Side-chain substitutions in a minibinder against bacterial glycerol dehydrogenase

This largely helical site on bacterial glycerol dehydrogenase mixes nonpolar side chains with glutamates and histidines, so a binder has to cover greasy surface while accommodating charged and polar groups. All structures and binding outcomes described here were computed, not measured.

Target sequence: MAGGIPTLAAEAIAEKCEKILFENGLKAMAACEAKVVTPALEAVVEANTLLSGIGFESCGLAAAHAIHNGFTALHGDIHTLTHGEKVAYGTLTQLVLENRPKEELDRYISFYQALGLPTTLKDLKLENVSYEELLKVGKLATQEGETIHQMGLAINEENVTDALFALDSYVRDMINK

Starting 66-residue binder: MSKEDIEETFKYLKLVLEFYNAVVAGLADKISEKTYQEYKQALREYIAMFFFIYFSIFAYLKYGNN

Structure prediction before any mutation:
Amino acid sequence: MAGGIPTLAAEAIAEKCEKILFENGLKAMAACEAKVVTPALEAVVEANTLLSGIGFESCGLAAAHAIHNGFTALHGDIHTLTHGEKVAYGTLTQLVLENRPKEELDRYISFYQALGLPTTLKDLKLENVSYEELLKVGKLATQEGETIHQMGLAINEENVTDALFALDSYVRDMINK
Amino acid sequence: MSKEDIEETFKYLKLVLEFYNAVVAGLADKISEKTYQEYKQALREYIAMFFFIYFSIFAYLKYGNN
Repeated sequence: MAGGIPTLAAEAIAEKCEKILFENGLKAMAACEAKVVTPALEAVVEANTLLSGIGFESCGLAAAHAIHNGFTALHGDIHTLTHGEKVAYGTLTQLVLENRPKEELDRYISFYQALGLPTTLKDLKLENVSYEELLKVGKLATQEGETIHQMGLAINEENVTDALFALDSYVRDMINK
Repeated sequence: MSKEDIEETFKYLKLVLEFYNAVVAGLADKISEKTYQEYKQALREYIAMFFFIYFSIFAYLKYGNN
């Protein structure tokens, strides 16, 4: 197993798992919808199981985790969403904070849309949220000691808040084209 | 990963494996609609947790050794 894995090996395994997931994730959902097991479903389960084993040694360093925890500062219907649904939006927000290339960002957004994961603030039950209200999320996500500060970027509460709104605006514009 | 993140990941994995095992055992038609919706959601959540783990690994590899 991957405990104590060299950096190059962990990177290679993670990159392979990402490729498997993009190639098989939607087909795995279709297999689940049909109540059958297919090679695509098996590939997704295997890739996720392998990556989880590696990740338990490395995780806790991502902005997505801090942003997900930041949502606990809010009240309302957002709390009817699951852990993974909130993490999904946090993950896309991390790509915005890292200023990932358009092609890469669009690929993840489109994939999440096809899976039915949240990609807009409306999807999070936060339609019409004020800047001041969402700033509470940014504040909690960037409090001292949070994992977001381990990214090597000087990220403050406004940066996170702005990224949450920017992602929403980007996706809504993408949908209207 | 936080303790909550680990617990949620294992919860989703367990549900996906229950679905897998039920189908392999020929019991797919005995899955109630309510339980089936839980399996479907768990697979979606499992995929979402994957990318969280994936980016955490790369953040660690890039920043976490310093």

The binder met the target mainly through two helices. Each variant was made from, and compared with, the best design so far, called the reference. All substitutions were in the binder.

1. E8G+F52I changed a helix 1 glutamate lying against target H83 and a helix 2 phenylalanine touching target A64, H65 and V87. Predicted binding was essentially unchanged. G8 had no stable contact and I52 kept only target V87, suggesting that neither original side chain was essential.

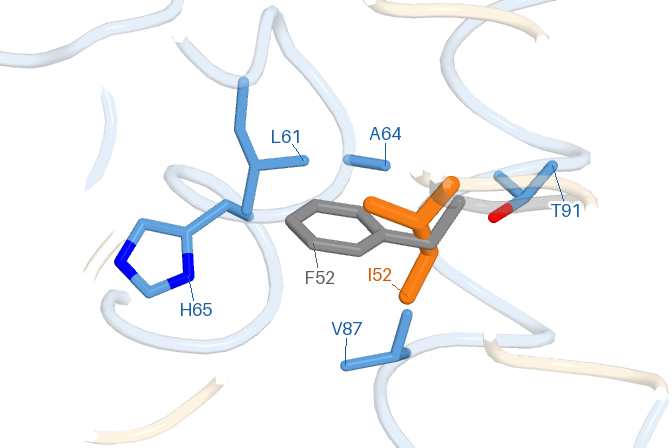
F52I, with the old side chain gray, the new one orange, and target residues including A64, H65 and V87 blue. Throughout, dashed lines are the polar contacts of just the one model drawn; the text follows the consensus of the predictions, so the two can differ.

2. In L13Y+S56T, the original helix 1 leucine grazed target T49, and the helix 2 serine grazed the target loop around G60. The variant was about level with the reference. Y13 reached target V45 and N48 and T56 met target G60, but losses elsewhere may have offset these gains.

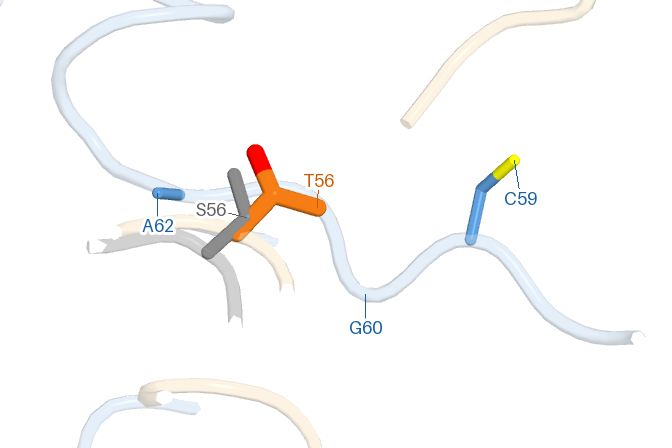
S56T beside target C59, G60 and A62.

3. L17T+Y60H replaced a helix 1 leucine that brushed target V45 and a helix 2 tyrosine resting on target L61. The pair was expected neither to help nor to hurt. T17 had no lasting contact and H60 only skimmed target S58 and C59, so both positions appeared peripheral.

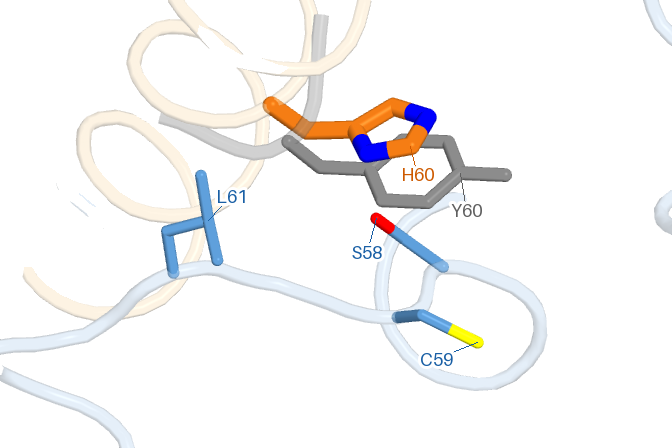
Y60H near target S58, C59 and L61.

4. V23Y+A48Y enlarged a helix 1 valine set against target loop residues K35, V36 and V37, and a helix 2 alanine against target G84 and L117. This was a far poorer predicted binder. It could not be placed reliably on the target. Either ring may have been too large for its space.

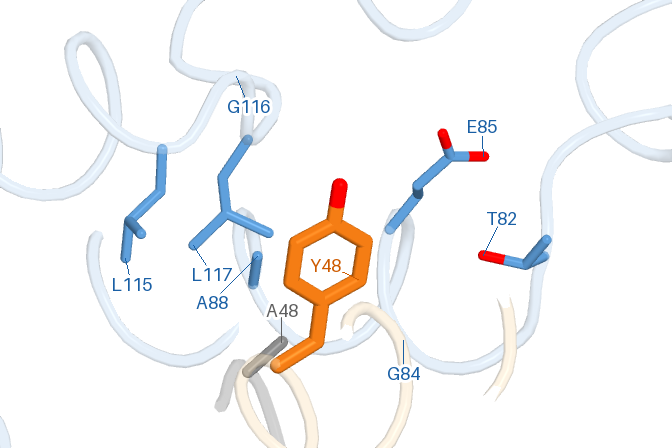
A48Y among target G84, E85, A88 and L117.

5. E4Y+V23F altered a helix 1 glutamate hydrogen-bonded to target H83 and the same valine on the target's K35 to V37 loop. Together they were expected to hurt. The binding geometry was again uncertain. Crowding at position 23 would fit both this variant and the previous one, although neither isolated it.

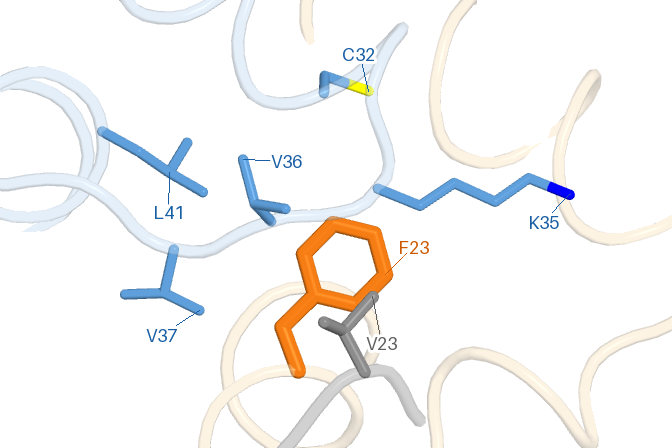
V23F beside target K35, V36 and V37.

6. F19L+I47M involved a helix 1 ring contacting target C32, K35 and L41, and a helix 2 isoleucine contacting target L21, F111 and L115. The prediction hardly moved. L19 retained only target C32, while M47 spread across target L21, G25, M29, V44 and L115, perhaps trading one nonpolar fit for another.

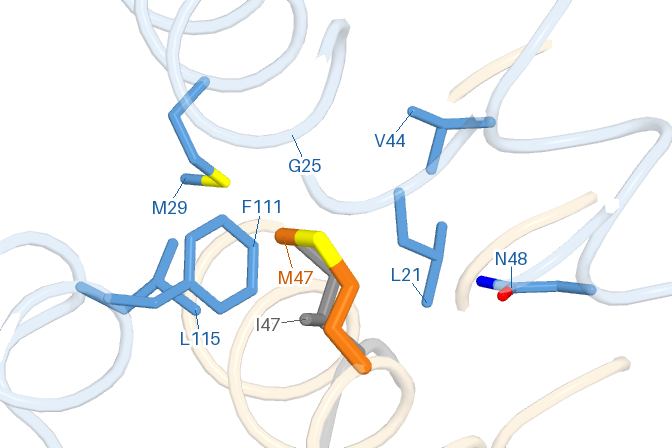
I47M among target L21, G25, M29, V44 and L115.

7. S56Q+Y60H changed the serine at the edge of the target's G60 loop and the tyrosine on target L61. The result was a comparable predicted binder. Q56 lay against target L61 and hydrogen-bonded to the backbone of target A62, possibly compensating for H60, which made no steady contact.

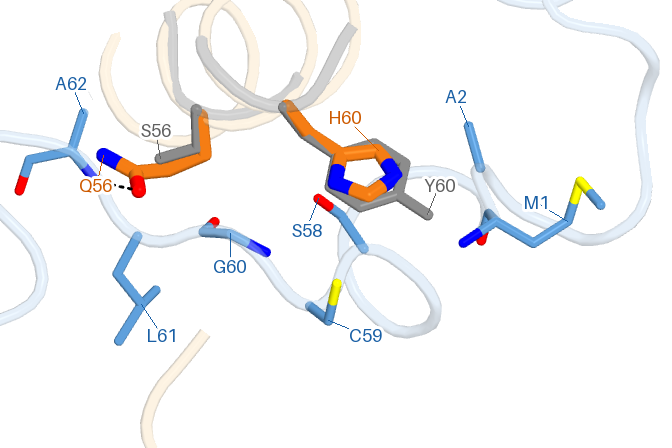
S56Q+Y60H along target S58, C59, G60, L61 and A62.

8. D5Y replaced a helix 1 aspartate hydrogen-bonded to target H65 and H83. Expected binding stayed about the same. Y5 leaned on target H65 and H68 and hydrogen-bonded to the latter, apparently an equivalent way to engage this histidine cluster.

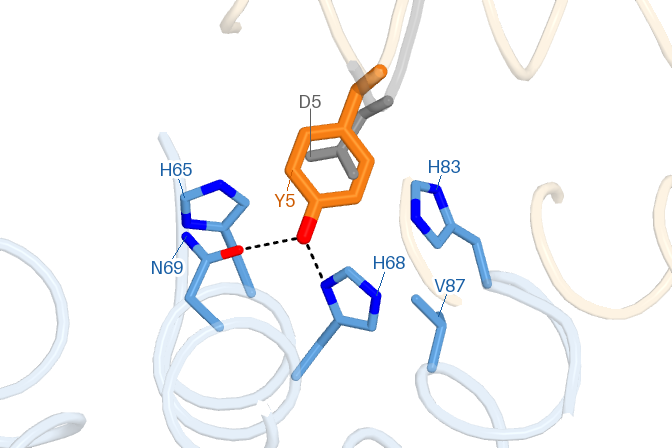
D5Y near target H65, H68 and H83.

9. L17F put a ring in place of the leucine that lightly touched target V45. It made no appreciable difference to predicted binding. F17 settled against that valine, but the added packing was perhaps too peripheral to matter.

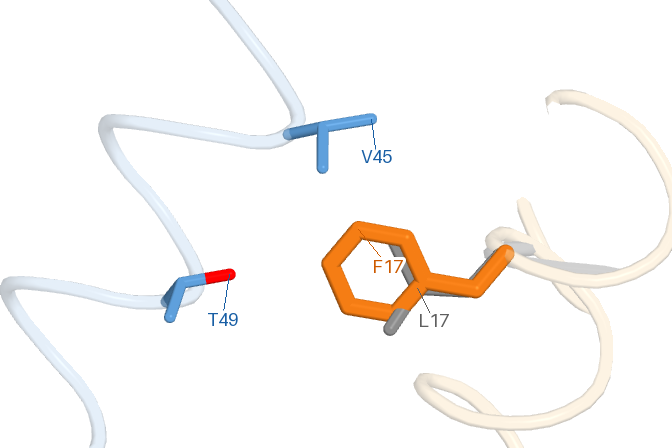
L17F beside target V45 and T49.

10. Y20K replaced a helix 1 tyrosine that touched target V37 and hydrogen-bonded to target E42. The variant was a better predicted binder and became the reference. K20 lay along target V37 and L41 and formed a salt bridge with target E42. Lysine probably suited this spot because its hydrocarbon stem covered nonpolar surface while its positive tip paired with the acid.

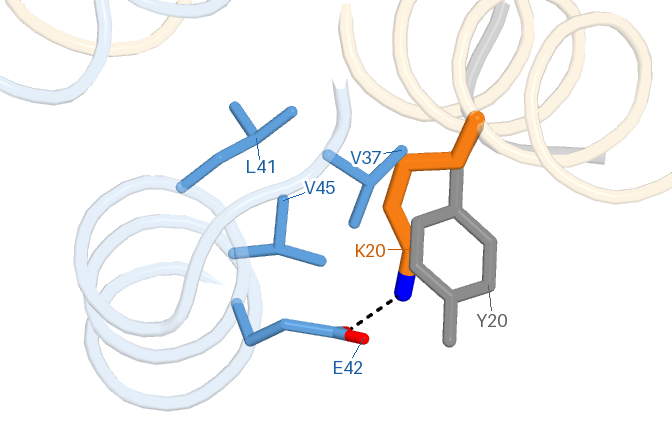
Y20K with target V37, L41, E42 and V45.

11. Y12I+F58H changed a helix 1 tyrosine hydrogen-bonded to the backbone of target G84 and a helix 2 phenylalanine with no stable contact in the current reference. Neither benefit nor harm was predicted. I12 lost the hydrogen bond and H58 only grazed target R100, suggesting that the bond was dispensable.

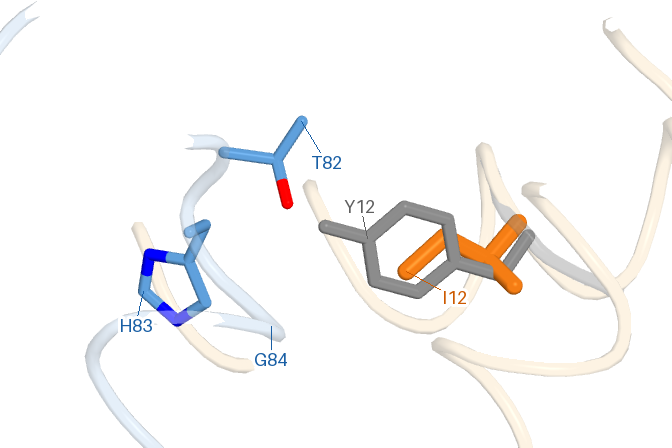
Y12I near target T82, H83 and G84.

12. E45D+F58M replaced that same phenylalanine and shortened a helix 2 glutamate that hydrogen-bonded to target T82 and the backbone of target G84 and E85, close to E85's negative charge. This far better predicted binder was carried forward. D45 kept the bond to target T82, and M58 brushed target E11, A14 and E15. The shorter acid may have fitted better or eased repulsion, although it lay near target E85 again in a later model. Neither substitution was tested alone.

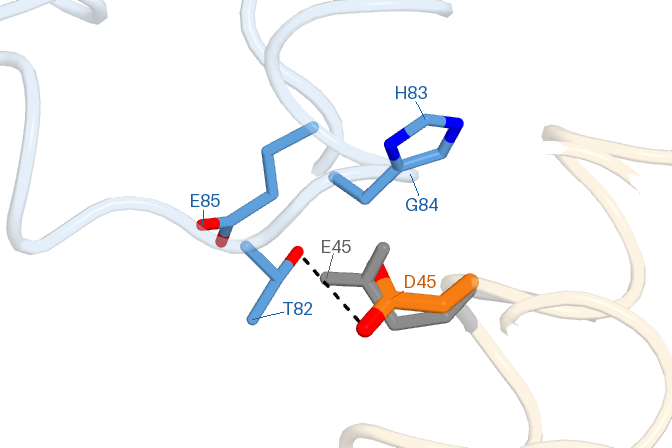
E45D beside target T82, H83, G84 and E85.

13. R44W+F50V altered two helix 2 residues. The arginine touched target M29, G116 and L117 and hydrogen-bonded to the backbone of target L115, while the phenylalanine contacted target C17, E18, L21, N48 and L51. The pair was expected to hurt severely. W44 lacked the backbone bond and V50 reached only target L21, so lost hydrogen bonding, an underfilled pocket or both may have been responsible.

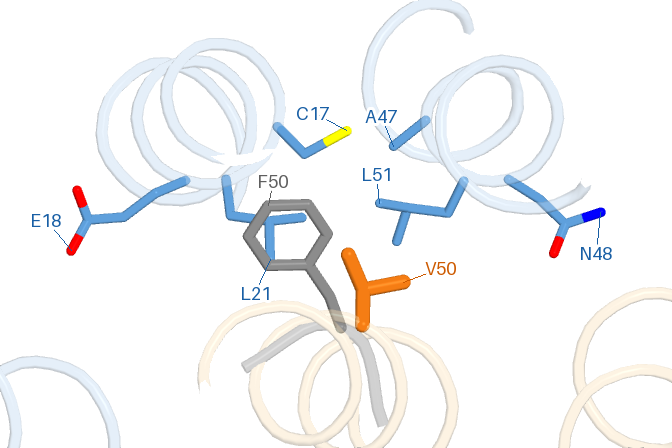
F50V among target C17, E18, L21, N48 and L51.

14. E8R+L43R placed arginines at the glutamate beside target H83 and at a helix 2 leucine nestled among target A28, M29, C32 and L41. Predicted binding was far poorer, and no reliable complex emerged. Burying a charge in the leucine's nonpolar pocket was a plausible cause, though E8R may have contributed.

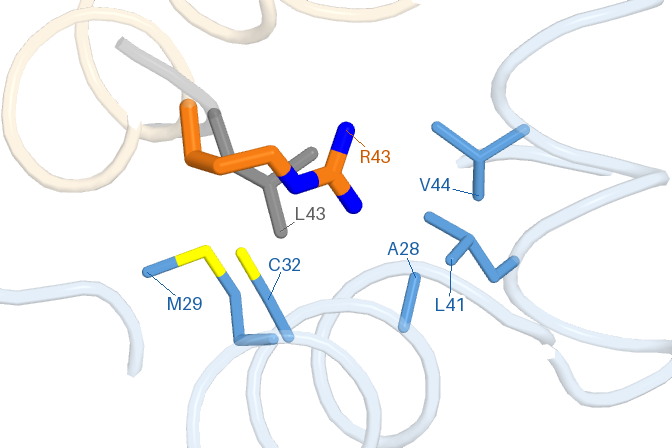
L43R among target A28, M29, C32 and L41.

15. L43F+M49Y changed the same pocket leucine and a helix 2 methionine lying on target H83 and V87. This was a much poorer predicted binder. F43 exchanged target C32 for V44, Y49 added target G84, and binder D5 lost its hydrogen bond to target H83. One or both rigid rings may have displaced neighboring interactions.

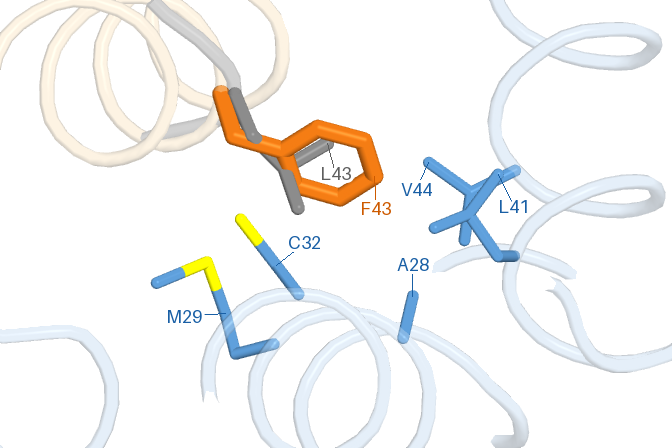
L43F with target A28, M29, C32, L41 and V44.

16. E4R+F55V replaced the glutamate bonded to target H83 and a helix 2 ring contacting target T91, L95, R100 and Y108. The variant roughly matched the reference. R4 scarcely reached target H83, and V55 touched target T91 and Q94. A hydrogen bond gained between binder Y54 and target E18 may have partly balanced the losses.

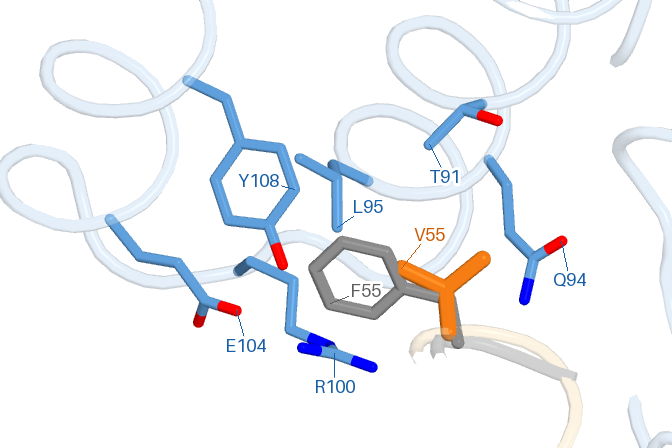
F55V near target T91, Q94, L95, R100 and Y108.

17. Y36F+F50L changed a helix 2 tyrosine hydrogen-bonded to target C32 and E33, and the phenylalanine in the pocket around target L21 and N48. The pair was expected to help, and the variant became the reference. F36 rested on target C32, E33 and K35 without hydrogen bonds, and L50 contacted target L21, A47 and N48. Leucine may have fitted a pocket that valine underfilled, but its effect could not be separated from removal of the tyrosine hydroxyl.

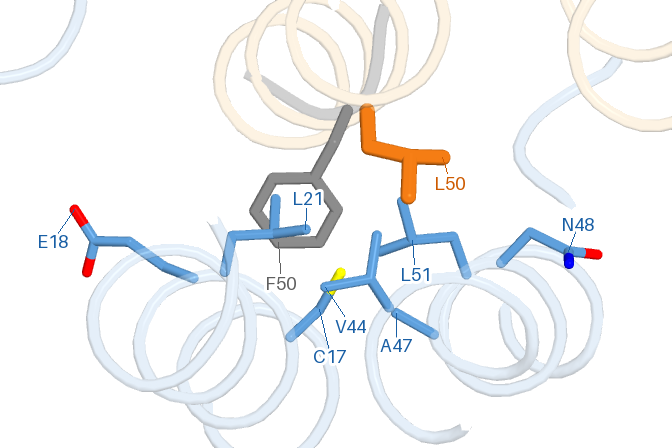
F50L among target L21, A47, N48 and L51.

18. A28Y+A59L enlarged a binder loop alanine just touching target K35 and a helix 2 alanine just touching target L61. Predicted binding was little changed, so the reference stood. Y28 packed against target K35, and L59 against target L61, A62 and M151. The contacts did not explain why this extra packing brought no gain.

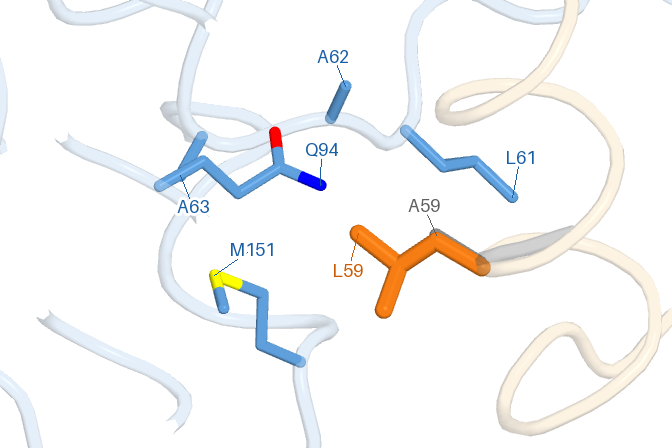
A59L beside target L61, A62 and M151.

The best design was variant 17, which carried Y20K+Y36F+E45D+F50L+F58M and was a far better predicted binder than the start.

Final sequence: MSKEDIEETFKYLKLVLEFKNAVVAGLADKISEKTFQEYKQALRDYIAMLFFIYFSIMAYLKYGNN

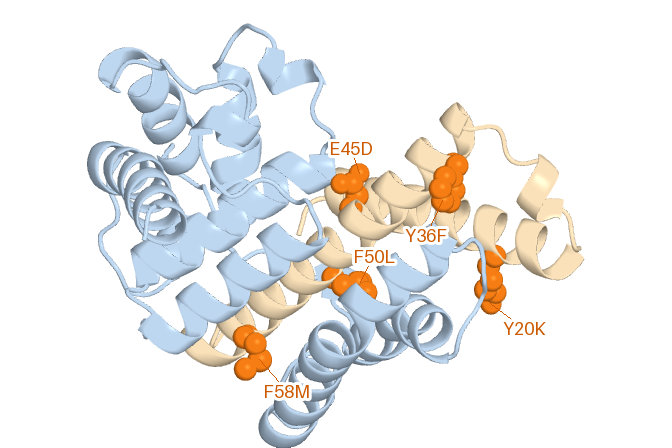
The final complex, with the target pale blue, the binder pale orange and side chains that differ from the start as orange spheres.

In the models, binder helix 2 carried most of the interface, with L43, I47, L50 and F51 covering nonpolar target surface and K40, R44, D45, Y46 and Y54 supplying polar bonds. Helix 1 added F19, K20 and V23 around the target's K35 to V37 loop. The predictions favored lysine at binder position 20, facing target E42, the only gain traced to a single substitution. They also favored a short acid at 45 together with methionine at 58, and phenylalanine at 36 together with leucine at 50.

The predictions argued for keeping compact side chains at binder positions 23 and 48, leucine at 43, arginine at 44 and methionine at 49. Aromatic rings at those positions, a charge at 43 and valine at 50 all appeared in poorer predicted binders, though always alongside a second substitution. Positions 19, 52 and 55 tolerated smaller nonpolar residues, and extra packing at 13, 17, 28, 56 or 59 brought no predicted advantage.